Reading the interface of a minibinder against alanyl-tRNA synthetase

The starting design is a helical minibinder of 93 residues that rests its second, third and fourth helices against alanyl-tRNA synthetase from Pseudomonadota, possibly a single domain of it.

Target sequence: MYRDNTLIPAEAVRLAALGSLADGDKSYGDLAREIRFFVARIVGPSLDLLGTSLELLRLEGLIEALDGTAATETLPDEAMLRITDEGKAAFHVLMTSNVRGLANDLSRLVIALKMRFLQLLSEEDRHEQAEIMAEAYETELARLQDLRASYANGFLAEWLDHEIAEATERRDWFTALDARI

Starting design: GFEKLKNLVGELIQAQIELVKKQDPKYNKILELLEIIQDKFNKVEDLEKYIENFYDLAAIVYEILVKKGVNNEKVEEAFEEADKEFWEWYDSQ

Predicted starting complex, target first:
């Protein structure tokens, strides 16, 4: 196995595509526009390899053209795509993989995508993902509190109090989410 | 930078060329995609901003070739070196 079970941020484009099609069929052009819009708002401008990513998903048999056009053939923008059974399995793997780190834009993208598609998971898997996220913020909170204990005054202490408040609110948000899903 | 990943992309291209020579048109599409990846890799100004994307795409092509039984010792060794290079860089961020 050349990958561990941790979702790296570069796989977020695959998660976006598979999740969007798991939520409903759409044209190639609409899918690409949707993903670019979502990704750009969270992580800013990115290198345009989305077309390559979508074509690899087709060659892997994870998504397909509704009209039966072979994965080796070029599709026009208006061609309708759907997720395959193998694509749904890959989507589930990506949705249940761990998020590495919480403090960077790519991890924020992965978390946002997980929330966007959370309703597509089983009740058990939804609870597990909410619990994992609450635990991750609890760990971050503990690290911030340890640092705060060493720096009692100044702008750093003020900023750490702000960061602690944010981590606390995020942990509590996922704990509350877990209780109601 | 990232010479092991650059080498992996080159070895994947060579493996695909051999498949195309055997008149297997399924793999012509993969060769086209690899050439796009290689071209962008060589032209991008801020490689570290995009290295995760390049690694992911190359790893996906590698998995496709392995699943189709087209893995050879050169490609496997190139992947292991690129994988080590990428994760060492990633863990240092």
């Amino acid at each position: 196995m050349y990958r561990d079970n941790t979702l790296i941020p570069a796989e977020a484009v695959r998660l976006a595509a598979l999740g969007s099609l798991a939520d409903g069929d759409k044209s190639y052009g609409d899918l690409a526009r949707e993903i670019r819009f979502f990704v750009a708002r969270i992580v800013g401008p990115s290198l345009d390899l989305l077309g390559t990513s979508l074509e690899l998903l087709r060659l892997e048999g994870l998504i397909e053209a509704l009209d039966g056009t072979a994965a080796t053939e070029t599709l026009p923008d208006e061609a309708m795509l759907r997720i395959t059974d193998e694509g749904k399995a890959a989507f589930h793997v990506l949705m249940t993989s761990n998020v590495r780190g919480l403090a960077n834009d790519l991890s924020r993208l992965v978390i946002a995508l997980k929330m966007r598609f959370l309703q597509l998971l089983s009740e058990e898997d939804r609870h597990e993902q909410a619990e994992i996220m609450a635990e991750a913020y609890e760990t971050e909170l503990a690290r911030l509190q340890d640092l705060r204990a060493s720096y009692a005054n100044g702008f750093l202490a003020e900023w750490l109090d702000h960061e602690i408040a944010e981590a606390t609110e995020r942990r509590d948000w996922f704990t509350a989410l877990d209780a109601r899903i | 930078g990232f010479e092991k990943l650059k080498n992996l992309v080159g070895e994947l291209i060579q493996a695909q060329i051999e498949l195309v020579k055997k008149q297997d048109p399924k793999y012509n599409k993969i060769l086209e995609l690899l050439e796009i990846i290689q071209d962008k890799f060589n032209k991008v100004e801020d490689l570290e901003k995009y290295i995760e994307n390049f690694y992911d795409l190359a790893a996906i092509v590698y998995e496709i070739l392995v699943k189709k039984g087209v893995n050879n010792e050169k490609v496997e060794e190139a992947f292991e070196e690129a994988d080590k290079e990428f994760w060492e860089w990633y863990d240092s961020q």

Binder helices 2 and 3 cover a largely nonpolar patch around target L47, L49, T52 and L56, while helix 4 reaches target I8, P9 and R100. All structures and outcomes here are computational estimates, and none has been measured. Each design is compared with the working design, the best so far. Substitutions are always in the binder, and target residues are identified as such.

Q: Binder I37, on helix 2, rests against target T52. What does I to N at position 37 do?

A: It is predicted to bind far more weakly, and no reliable placement emerges. A polar amide probably cannot replace the nonpolar contact.

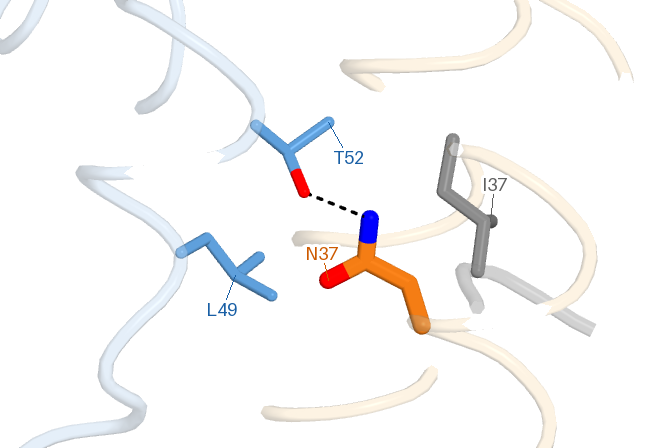
I to N at position 37 near target L49 and T52, with the old side chain gray, the new one orange and target residues blue. These views use one predicted model apiece and draw its polar contacts as dashes; only those that persist from model to model count as bonds in the text.

Q: Suppose we combine K to N at position 29, I to H at position 37 and F to L at position 54. The lysine forms a salt bridge with target E55, the isoleucine meets target T52, and the phenylalanine covers target L47 and L49. What follows?

A: The design underperforms badly in silico, with no trustworthy bound structure. Three contact positions change together, so the blame cannot be assigned.

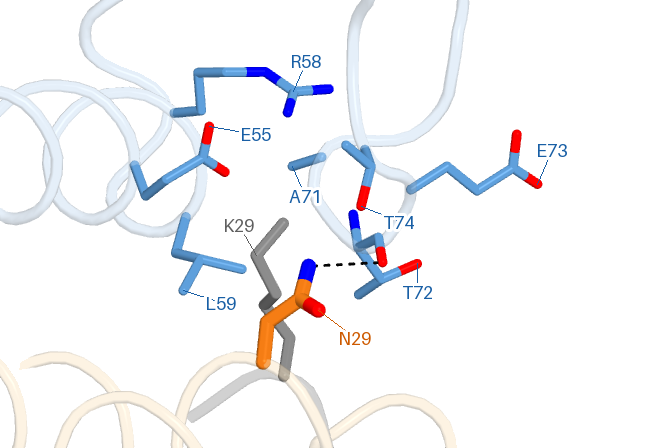
K to N at position 29, with target E55, R58, L59 and T72.

Q: Binder Y50, on helix 3, lies against target loop residues S46 and L47. How does Y to M at position 50 fare?

A: Predicted binding is about the same, and tyrosine stays. Methionine contacts target S46 and L49, suggesting that a flexible nonpolar chain can stand in for the ring.

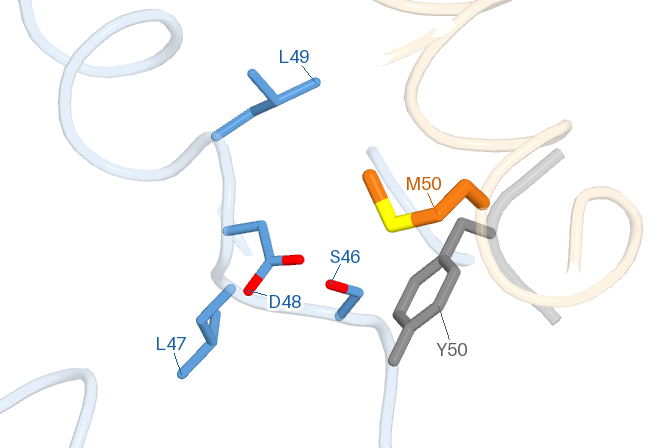
Y to M at position 50, with target S46, L47 and L49.

Q: Binder I30, on helix 2, only grazes target L59. What about I to K at position 30?

A: The variant is predicted to bind much more weakly and cannot be placed reliably. So faint a contact does not explain this; perhaps the charge disturbs the binder's own core.

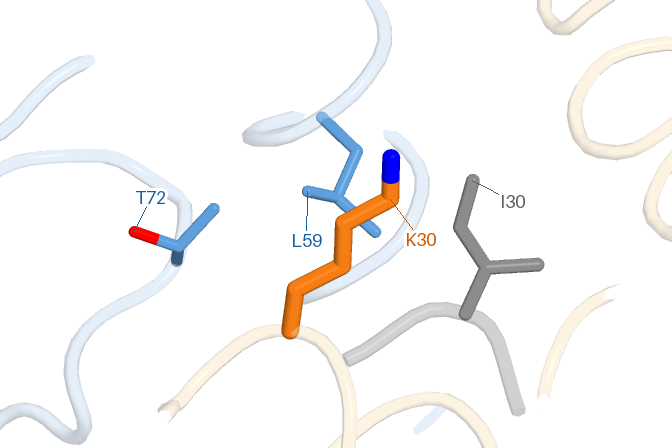
I to K at position 30, overlaid on the earlier pose, with target L59 and T72.

Q: On helix 4, binder Y90 leans on target P9 and R100. What comes of Y to E at position 90?

A: It underperforms in silico. Glutamate hardly reaches target R100 and leaves target P9, so the opposite charge apparently cannot repay the lost packing.

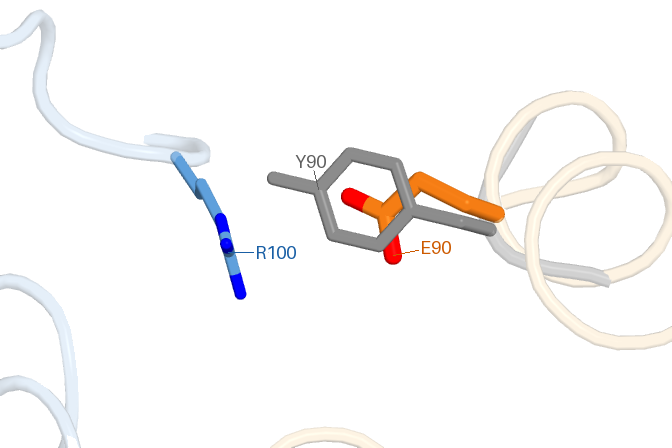
Y to E at position 90 near target R100, with the old binder overlaid on the new pose.

Q: Binder V61, on helix 3, touches target L56. What happens with V to I at position 61?

A: Little changes in silico, so valine remains. Isoleucine meets the same leucine, and its extra carbon seems to add nothing useful.

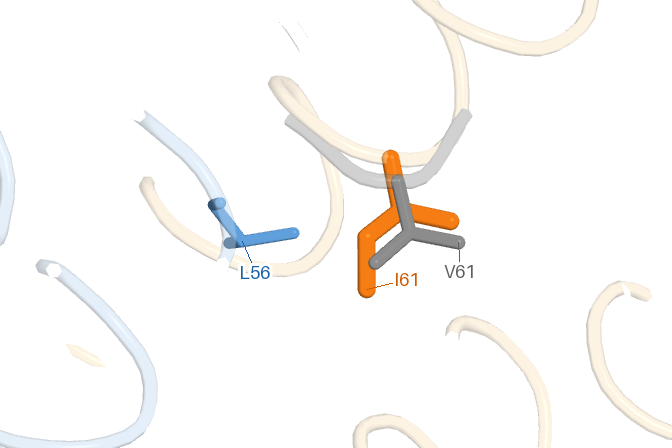
V to I at position 61, with target L56.

Q: Binder L33, on helix 2, sits against the target helix at T52, E55 and L56. What do you expect from L to F at position 33?

A: Much weaker binding is predicted, without a dependable arrangement of the complex. The ring may be too bulky for the space between the helices.

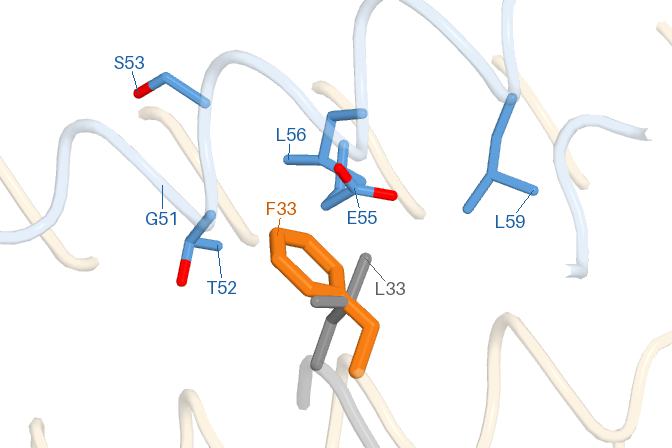
L to F at position 33, overlaid on the earlier pose, with target T52, E55 and L56.

Q: Binder I60, on helix 3, contacts target R14, L56 and E60. How does I to E at position 60 turn out?

A: It is predicted to bind far more tightly and becomes the working design. Glutamate still contacts target R14 and L56 and adds a salt bridge to that arginine, which probably outweighs repulsion from target E60. Binder F86 and Y90 also gain contact with target I8.

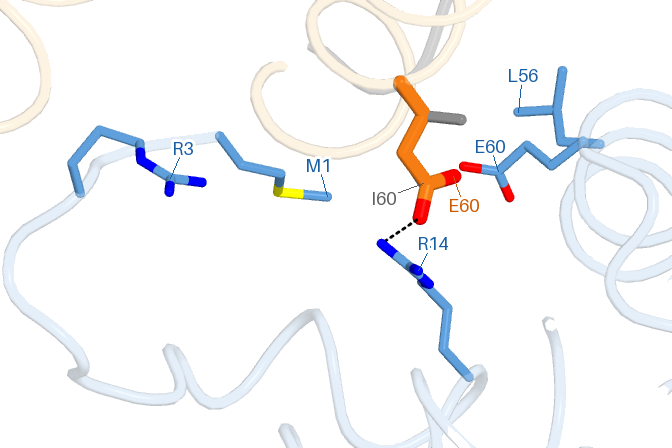
I to E at position 60, with target R14, L56 and E60.

Q: In this new background, binder L33 still meets target T52, E55 and L56. What does L to F at position 33 do now?

A: Again it underperforms heavily in silico. The ring reaches target L59 as well, but the binder shifts and its K29 loses the salt bridge to target E55. Extra bulk seems to push the interface out of register.

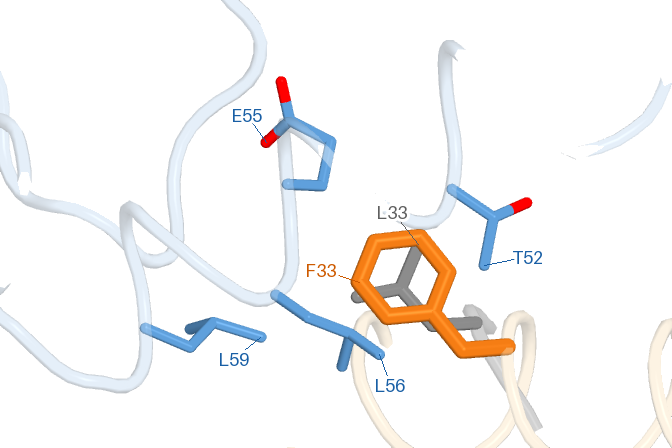
L to F at position 33, with target T52, E55, L56 and L59.

Q: Along helix 3, take L to S at position 57, E to I at position 60 and E to K at position 63. Binder L57 contacts target L49, T52 and L56, binder E60 pairs with target R14, and binder E63 brushes target M1. What is the net effect?

A: The combination outperforms the working design in silico and replaces it. Serine only skims target L49 and L56, isoleucine gives up the salt bridge, and lysine settles against target M1. Removing two negative charges may suit a surface bearing target E60, but no substitution can be credited alone.

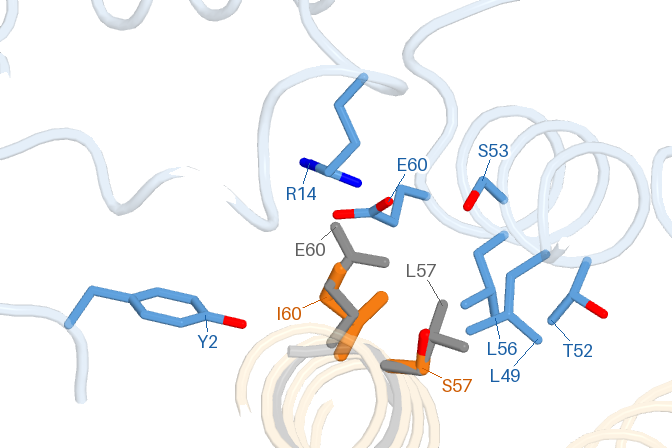
E to I at position 60 and L to S at position 57, with target R14, L49, L56 and E60.

Q: Binder D91, on helix 4, forms salt bridges with target R3 and R100. What about D to E at position 91?

A: Predicted binding holds level, and aspartate stays. Glutamate pairs only with target R3, so holding both bridges appears unnecessary.

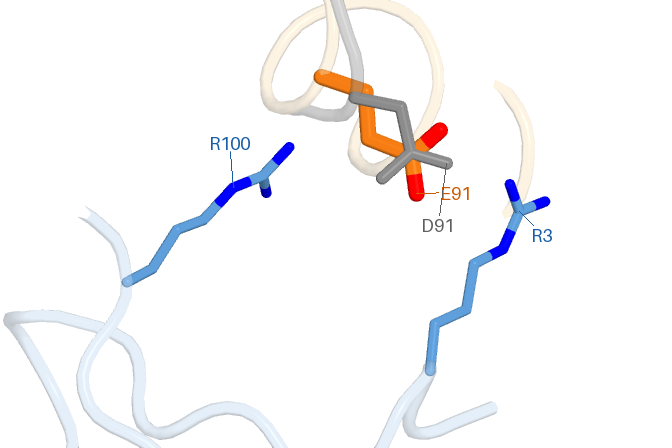
D to E at position 91, with target R3 and R100.

Q: Consider E to S at position 52, F to Y at position 79 and Y to L at position 90. Binder E52 grazes target P9, A10 and L106, binder F79 meets target M1, and binder Y90 covers target I8, P9 and R100. What results?

A: The design roughly ties in silico and is not kept. Serine contacts target P9, the new tyrosine has no lasting partner, and leucine retains target P9 and R100. Nonpolar bulk may suffice at position 90, though the other substitutions could mask a cost.

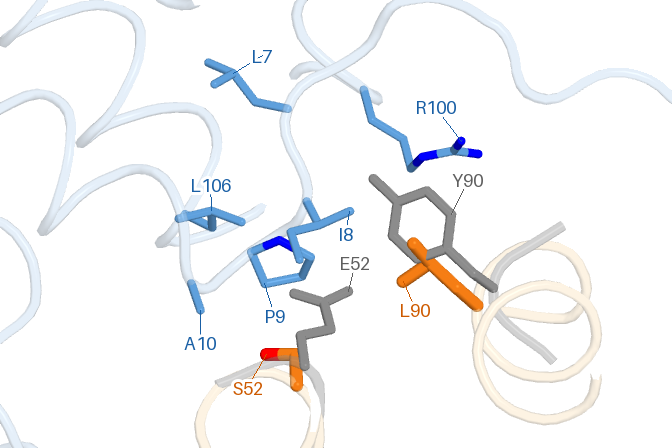
Y to L at position 90 and E to S at position 52, with target I8, P9, A10 and R100.

Q: Binder K29, on helix 2, pairs with target E55, touches target T72 and hydrogen bonds to the backbone of target A71. How does K to L at position 29 fare?

A: It is predicted to bind far more weakly. Of those partners, leucine keeps only target T72. The lysine's polar bonds probably matter more than its repulsion from nearby target R58.

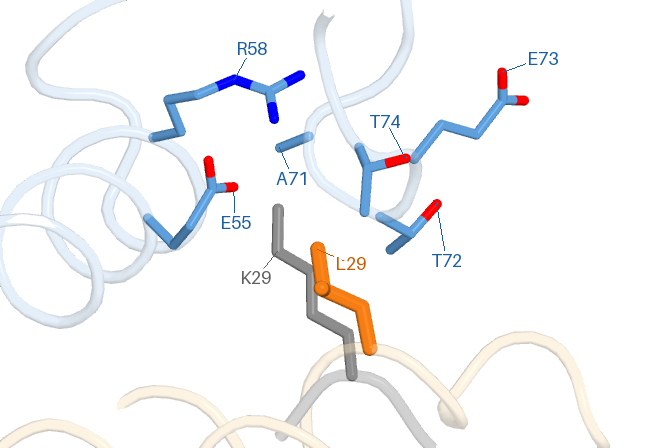
K to L at position 29, with target E55, R58, A71 and T72.

Q: Now take I to N at position 36, F to E at position 54 and W to L at position 87. Binder I36 skims target T52, binder F54 covers target L47 and L49, and binder W87 contacts target Y2, R3 and I8 while hydrogen bonding to the target M1 backbone. What happens?

A: In silico it underperforms by a wide margin. Asparagine still skims target T52, glutamate makes no stable contact, and leucine holds only target Y2. Losing either aromatic side chain could be responsible, but the effects cannot be separated.

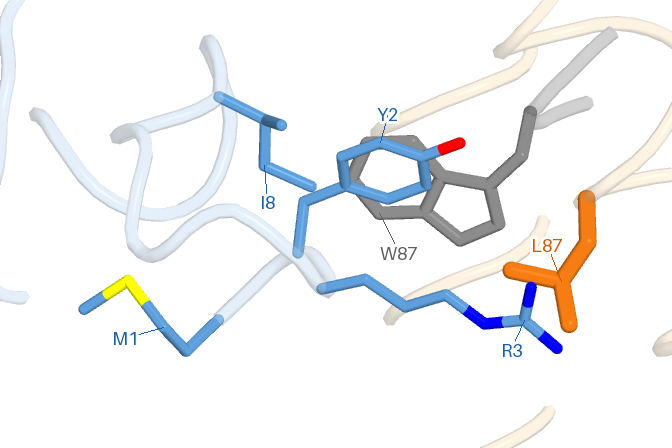
W to L at position 87, with target M1, Y2, R3 and I8.

Q: Binder F79, on helix 4, touches target M1. What does F to Y at position 79 do by itself?

A: Computed binding is essentially unchanged, and phenylalanine remains. Tyrosine loses steady contact with the target, suggesting that this contact contributes little.

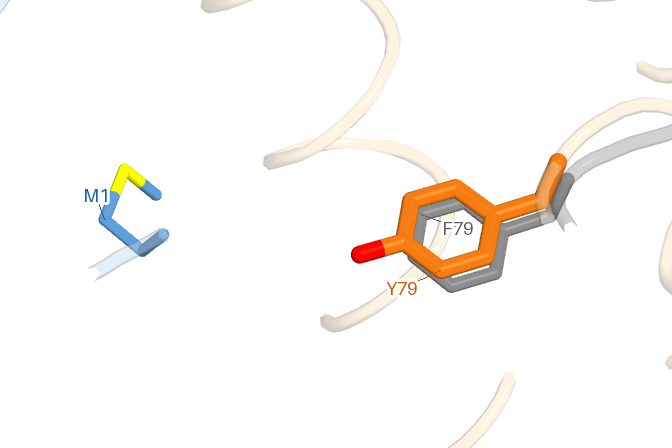
F to Y at position 79, with target M1.

Q: One turn along, binder D83 just brushes target M1. What comes of D to I at position 83?

A: It performs about equally in silico and is set aside. Isoleucine makes fuller contact with target M1, but a possibly mobile chain end may offer little reward.

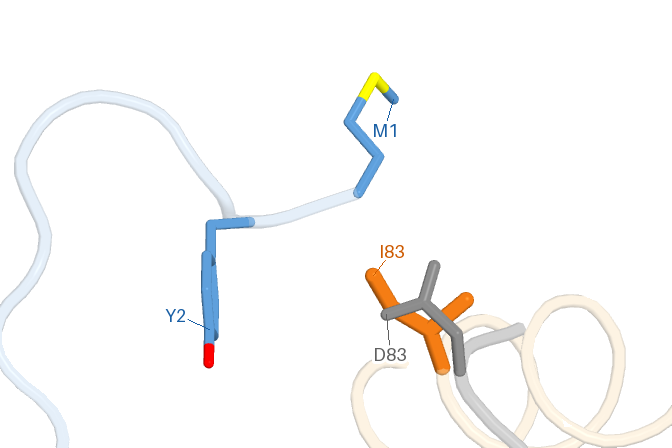
D to I at position 83, with target M1 and Y2.

Q: Binder L33 now rests on target T52 and E55. What about L to V at position 33?

A: Predicted binding is much the same, so leucine stays. Valine contacts target T52 and L56, consistent with a site that accepts a smaller aliphatic chain more readily than a ring.

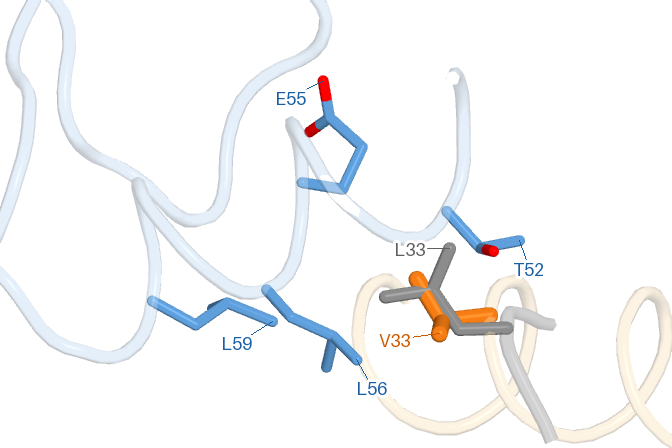
L to V at position 33, with target T52, E55 and L56.

The best design overall carries L to S at position 57 and E to K at position 63, with position 60 back at isoleucine. It is predicted to bind far more tightly than the start, and its interface is modelled with confidence.

Final design: GFEKLKNLVGELIQAQIELVKKQDPKYNKILELLEIIQDKFNKVEDLEKYIENFYDSAAIVYKILVKKGVNNEKVEEAFEEADKEFWEWYDSQ

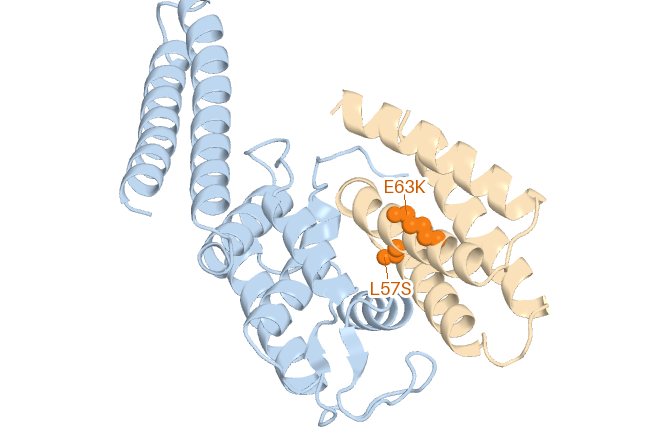
The whole final complex, with the target pale blue, the binder pale orange and side chains that differ from the start as orange spheres.

On binder helix 2, the predictions favor lysine at position 29 facing target E55, a modest aliphatic chain at 33, and isoleucine at 30 and 37. On helix 3, they favor S57 with K63 as a pair. Glutamate at 60, facing target R14, helps in the starting background but is untested with that pair. Binder F54 against target L47 and L49, and binder W87 against the target's first residues, look worth keeping, although neither is changed alone. Position 90 appears to need nonpolar bulk against target P9. The substitutions to avoid, by these predictions, are leucine at 29, lysine at 30, phenylalanine at 33, asparagine at 37 and glutamate at 90.